Student: Which surface does this minibinder cover on its target, an archaeal NUDIX domain-containing protein?
The target sequence: MISSEKYKDILEEIPICCVDLLIHEGKKILLIKRNEEPEKNKWALIGGRIHKKESLINAVKRKAFEEIGCEIEIEKFLGVYETVFDKGSFEDLKTGIHTINMTYLARLKNPKEEIKVDSTSSEYKWFNKIEKNIAIAVQKVIKDSKILD
The starting binder: GQFPSPTFVRRSENMIRRARENPNSAESVERAELMVPFAESGLIASGGQDPNAARILKDAKAALVEVRAKYEASKGQ

The two are predicted to dock like this:
Amino acid sequence: MISSEKYKDILEEIPICCVDLLIHEGKKILLIKRNEEPEKNKWALIGGRIHKKESLINAVKRKAFEEIGCEIEIEKFLGVYETVFDKGSFEDLKTGIHTINMTYLARLKNPKEEIKVDSTSSEYKWFNKIEKNIAIAVQKVIKDSKILD
Amino acid sequence: GQFPSPTFVRRSENMIRRARENPNSAESVERAELMVPFAESGLIASGGQDPNAARILKDAKAALVEVRAKYEASKGQ
Repeated sequence: MISSEKYKDILEEIPICCVDLLIHEGKKILLIKRNEEPEKNKWALIGGRIHKKESLINAVKRKAFEEIGCEIEIEKFLGVYETVFDKGSFEDLKTGIHTINMTYLARLKNPKEEIKVDSTSSEYKWFNKIEKNIAIAVQKVIKDSKILD
Repeated sequence: GQFPSPTFVRRSENMIRRARENPNSAESVERAELMVPFAESGLIASGGQDPNAARILKDAKAALVEVRAKYEASKGQ
């Protein structure tokens, strides 16, 4: 198991591979409100670090299951996005953080299923428009997707 | 958070139980099929040491074998 200190050292040295998931139903998208830095209290995509030997498809399905307790149907690959935060923006990292985010568009497999956030998020919300408190990198994903057009 | 979270463990246990209790559905087969790689990657991420990840993996594999066999048998009825 990678300790928190070892993981911090890894964050200093290499970009981290992640998946992100843009869930939609028609002309609205699902976001979660972050409980942790970076970007605490901003609305963000469901997603996170890919496990070693885990496929991209399994990673996005696992993150949905883990973070909101839901099964999803993946519709398409939206592309690769990056998040770069400078020195001092997160956990006192000397070089900041750099993530590479393989981003997918999906729907809930059962739209009537109850969404249950886990402890990493304070709440969820369906958005029909881009609002100021959505993380900037996430706003770009939403715009590129054309879902809210 | 760190995998496997308490929430993930609880949700996984419930999903496996539900699949075993309703084995004649393609949905239950699919759910059992999802749980195996979720647990496998979590065990690898924990360095092979997390007892909850190991238990979930064992249970998911057993459920998958059982549920598949029952579903295939039900299609012949």

Tutor: Its first two helices lie against the target helix carrying K61, R62, F65 and E66, and reach the loops around H51, E71 and K116. The structures and outcomes here are all computed, with no experiment to confirm them.

Student: Does M15W weaken or strengthen binding?

Tutor: It is predicted to strengthen it. Methionine in the binder's first helix touches only target F65. Tryptophan keeps that contact and reaches target E71, so its broad ring probably covers more surface. Binder E30 also moves against target K109 and E71, despite sharing the latter's charge. M15W enters the baseline.

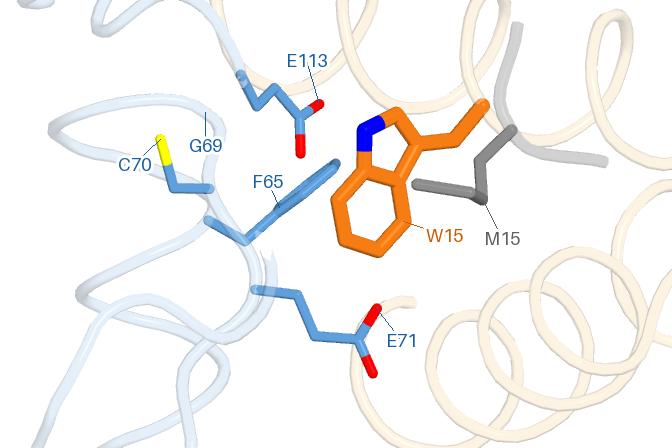
M15W near target F65 and E71, with the old side chain gray, the new one orange and target residues blue. The close-ups each come from a single predicted structure, whose polar contacts are dashed; some don't hold up in repeat predictions, and the text doesn't count them.

Student: How would you describe the impact of K75R?

Tutor: Negligible, the prediction says. This position in the binder's third helix makes no lasting target contact with either positive side chain. The baseline stands.

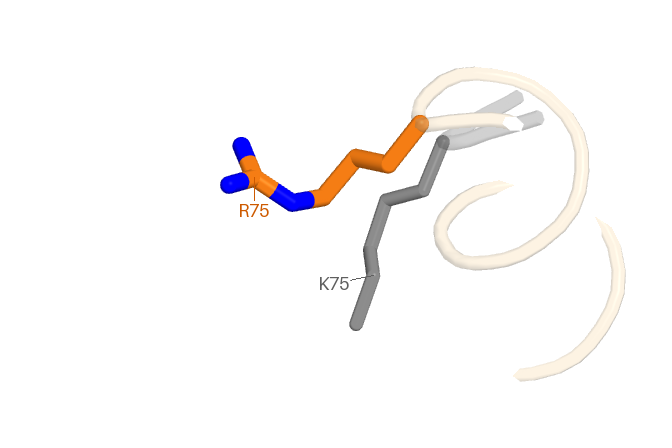
K75R, with no target residue close enough to draw.

Student: Is R11Q/E30P a gain, a loss or neutral?

Tutor: A large predicted loss, with no reliable placement of the binder. In the baseline, binder R11 hydrogen-bonds to the backbone of target F65, E66 and K116, while binder E30 forms a salt bridge with target K109. Glutamine is shorter than arginine and uncharged, and proline can disrupt the second helix. Either could be responsible, and neither is kept.

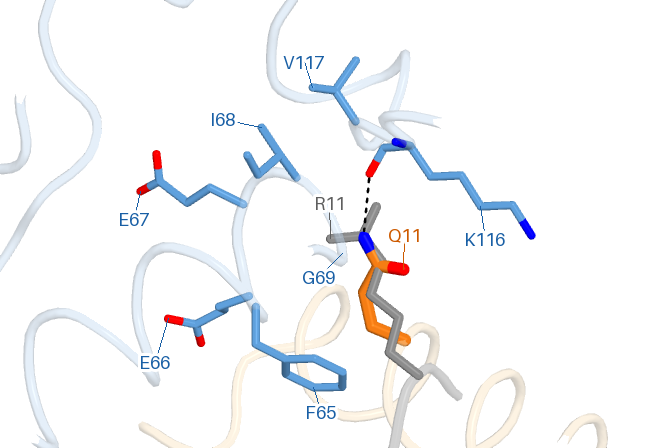
R11Q near target F65, E66 and K116.

Student: So if I introduce W15M/R31Q, does binding go down?

Tutor: Yes, it is expected to drop. Methionine still touches target F65 and E71, though with a slimmer side chain. Binder R31, in the second helix, loses salt bridges to target E71 and E113, as glutamine only grazes E71. Both changes plausibly contribute, so W15 and R31 stay.

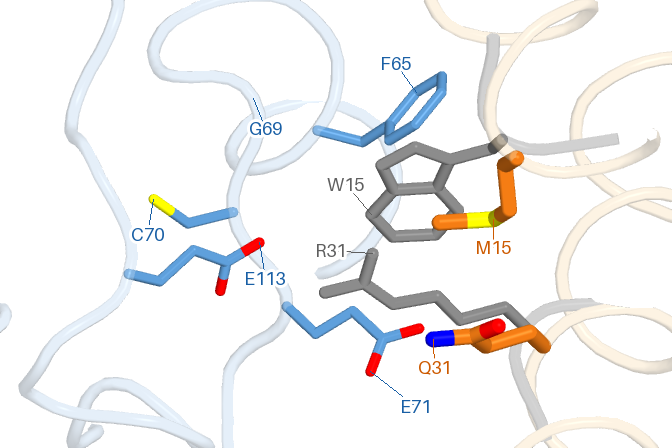
W15M/R31Q near target F65, E71 and E113.

Student: Does R11Y/W15M strengthen or weaken binding?

Tutor: It weakens predicted binding sharply, leaving the binder's position uncertain. Tyrosine cannot reproduce arginine's fan of hydrogen-bond donors, and the tryptophan ring over target F65 is gone too. The starting design docks with M15, which casts suspicion on R11Y, but the pair does not separate them. Both are dropped.

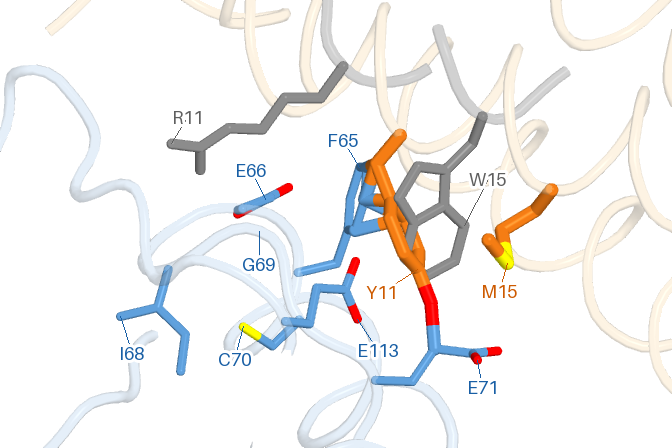
R11Y/W15M near target F65, E66 and E71.

Student: What impact does N14D/P37A have?

Tutor: A positive one, as modelled. Binder position 14, in the first helix, has no stable target contact before or after, and position 37 just brushes target N58 either way. Binder W15 gains target C70, and binder E30 moves away from the like-charged target E71. Replacing proline may steady the second helix, but neither substitution can take sole credit. Both join the baseline.

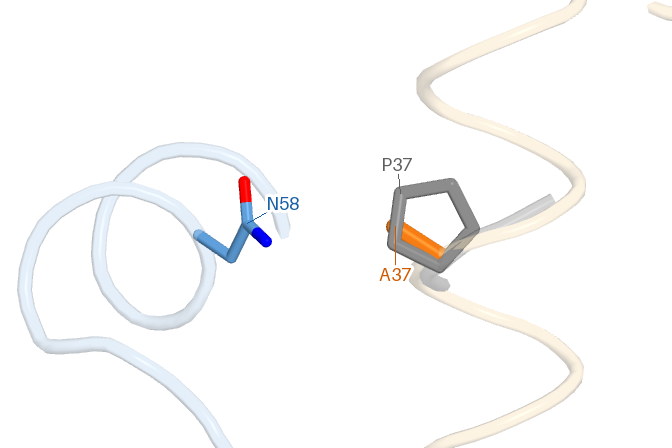
P37A beside target N58.

Student: How would you label S41Y/G42N: gain, loss or neutral?

Tutor: Loss, and a large one, with no dependable complex predicted. Binder S41, late in the second helix, hydrogen-bonds to target H51 and E54, while binder G42 skims H51. Larger side chains may not fit so close to that loop, though either could be the cause. The baseline is unchanged.

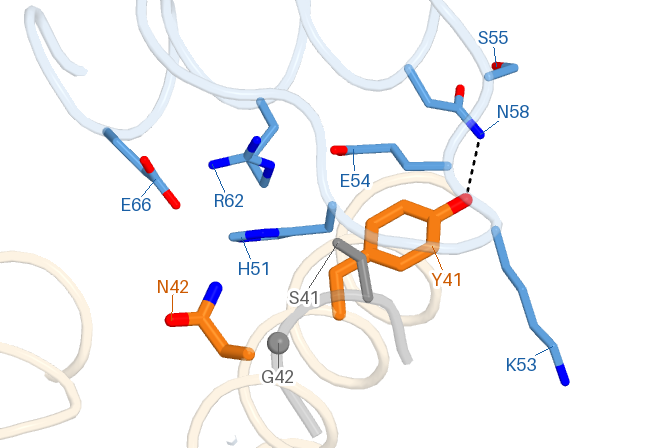
S41Y/G42N near target H51 and E54.

Student: If I make R18K, does binding fall?

Tutor: No, it is predicted to hold steady. Binder position 18, in the first helix, loses its salt bridge to target E113, but binder R31 picks one up with that same residue, perhaps compensating. The baseline keeps R18.

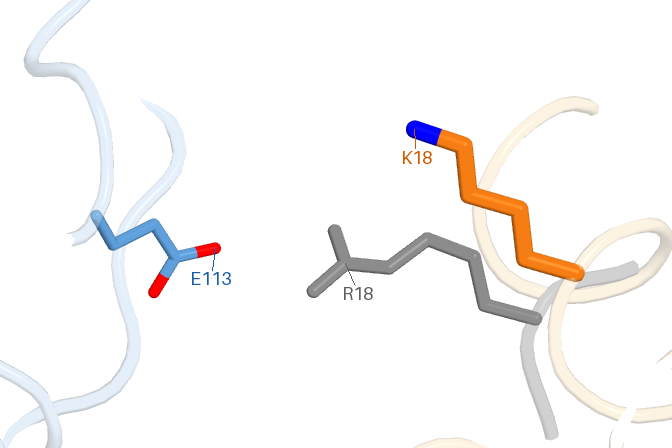
R18K beside target E113.

Student: Does F8K weaken or strengthen the interaction?

Tutor: It weakens it greatly in the prediction, and the binder finds no convincing position. Binder F8, in the first helix, rests against target F65 and E66. Lysine might seem suited to the glutamate, but it probably cannot replace a flat, nonpolar ring against F65. F8 stays.

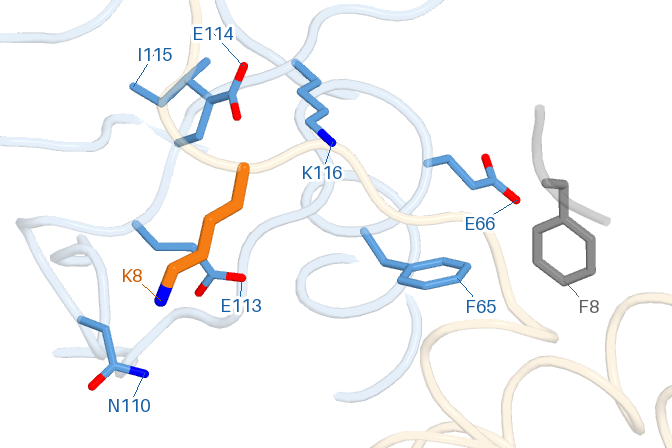
F8K laid onto the earlier design's pose, near target F65 and E66.

Student: And the impact of G47R?

Tutor: Negligible, by the prediction. This binder loop glycine has no regular target contact. Arginine lands near the likewise positive target K6, and binder S41 loses some contact with target H51, at no evident cost. It is not adopted.

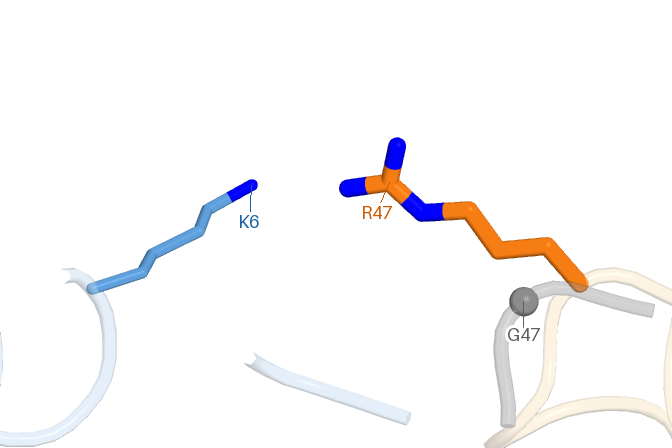
G47R beside target K6.

Student: Would you call Q2K/R18K a gain, a loss or neutral?

Tutor: Neutral, as computed. Position 2, in the binder's opening loop, makes no lasting target contact with either residue. Binder R31 again takes over target E113 from position 18. Binder S41 also lets go of target H51, suggesting that link is dispensable. The baseline stands.

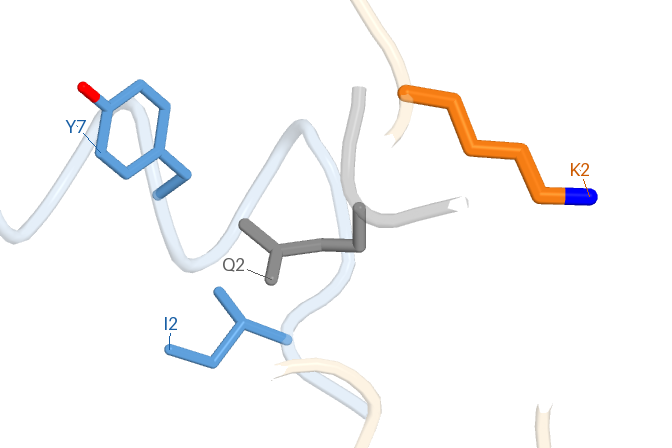
Q2K near target I2 and Y7.

Student: So with G42A, does binding go down?

Tutor: No, it is expected to rise. The glycine's faint contact with target H51 disappears, and binder S41 loses some contact there too, so the contacts do not explain the gain. Alanine favors a helix more than glycine does and may firm up the end of the second helix. G42A is carried forward.

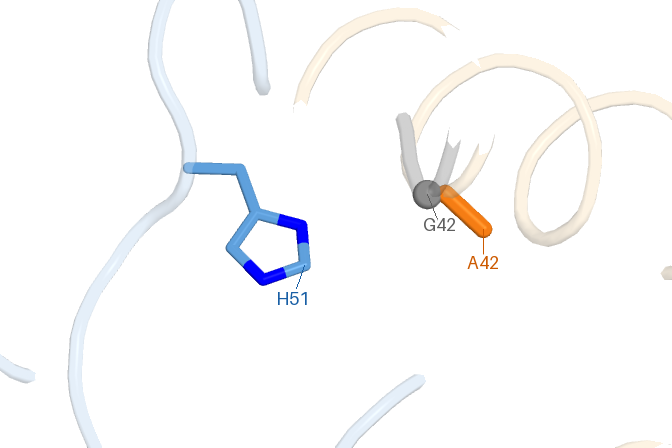
G42A beside target H51.

Student: Does L34F strengthen or weaken binding?

Tutor: It weakens modelled binding severely. Leucine, in the binder's second helix, lies against target K61, whereas phenylalanine turns toward target F65 and E71. Binder R31 loses its salt bridge to E71, and binder W15 loses target C70. The ring seems to crowd its neighbors, so L34 stays.

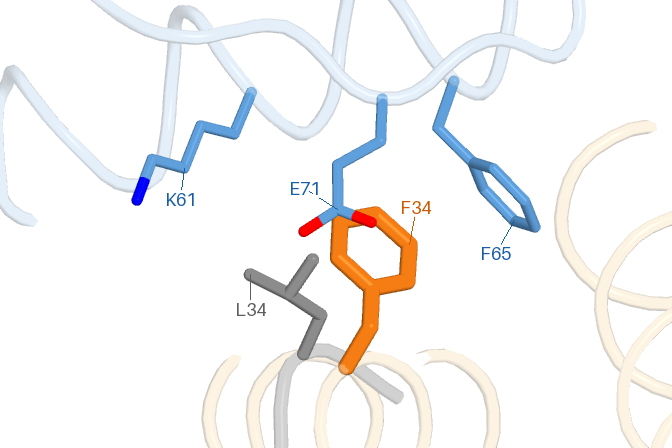
L34F among target K61, F65 and E71.

Student: How would you describe the effect of L34Y?

Tutor: Negative in the prediction, though less so than phenylalanine. Tyrosine stays against target K61 and adds a hydrogen bond to it, while binder E27 comes near the like-charged target E71. Both rings fare worse than leucine, suggesting a compact side chain fits best. It is not kept.

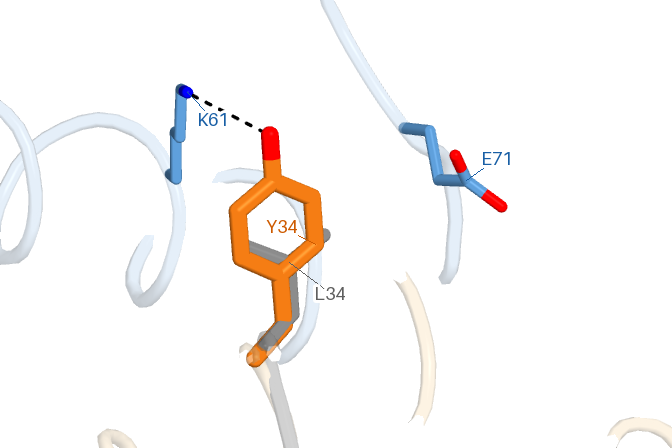
L34Y near target K61 and E71.

Student: Is R11Q alone a gain, a loss or neutral?

Tutor: A large predicted loss. Glutamine still touches target F65 but loses the backbone hydrogen bonds to target F65, E66 and K116. Arginine's long reach and positive tip probably suit the backbone carbonyls exposed where the target helix ends. This substitution could by itself account for the R11Q/E30P result. R11 stays.

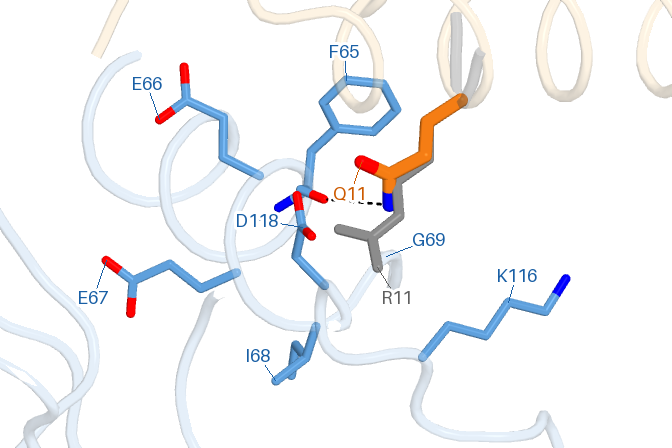
R11Q near target F65, E66 and K116.

Student: And if I introduce R11W, does binding go down?

Tutor: Yes, it is predicted to drop steeply. Tryptophan spreads over target F65, I68, G69, K116, V117 and D118, yet makes none of arginine's backbone hydrogen bonds. Broader contact apparently cannot replace them, which also fits the glutamine and tyrosine variants. R11 is retained.

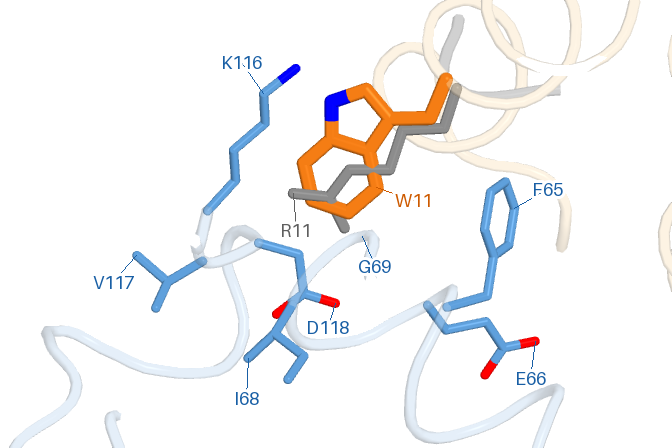
R11W among target F65, I68, G69, K116, V117 and D118.

Student: Which design comes out best overall?

Tutor: The one carrying N14D/M15W/P37A/G42A. Its predicted binding is far better than the starting design's, and its interface is modelled with confidence.
The final sequence: GQFPSPTFVRRSEDWIRRARENPNSAESVERAELMVAFAESALIASGGQDPNAARILKDAKAALVEVRAKYEASKGQ

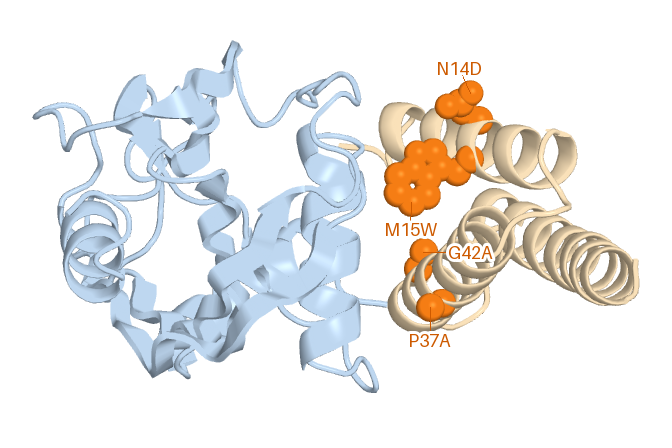
The whole final complex, with the target pale blue, the binder pale orange and side chains that differ from the start as orange spheres.

Student: So what does this target want from a binder?

Tutor: The predictions favor surrounding target F65 with nonpolar binder side chains: F8, W15, M35 and F38, the last two inferred from contacts alone. They favor arginine at binder position 11 for the target's backbone, and leucine at 34 against target K61. Binder R31 pairs with target E71 and small, polar S41 with target H51 and E54, though both are replaced only in paired substitutions. Alanine suits binder position 42 and perhaps 37, probably by supporting the helix, while positions 2, 18, 47 and 75 tolerate the substitutions tried.

The predictions argue against replacing binder R11, putting lysine at 8 or placing an aromatic ring at 34. Less certainly, they warn against bulky side chains at 41 and 42.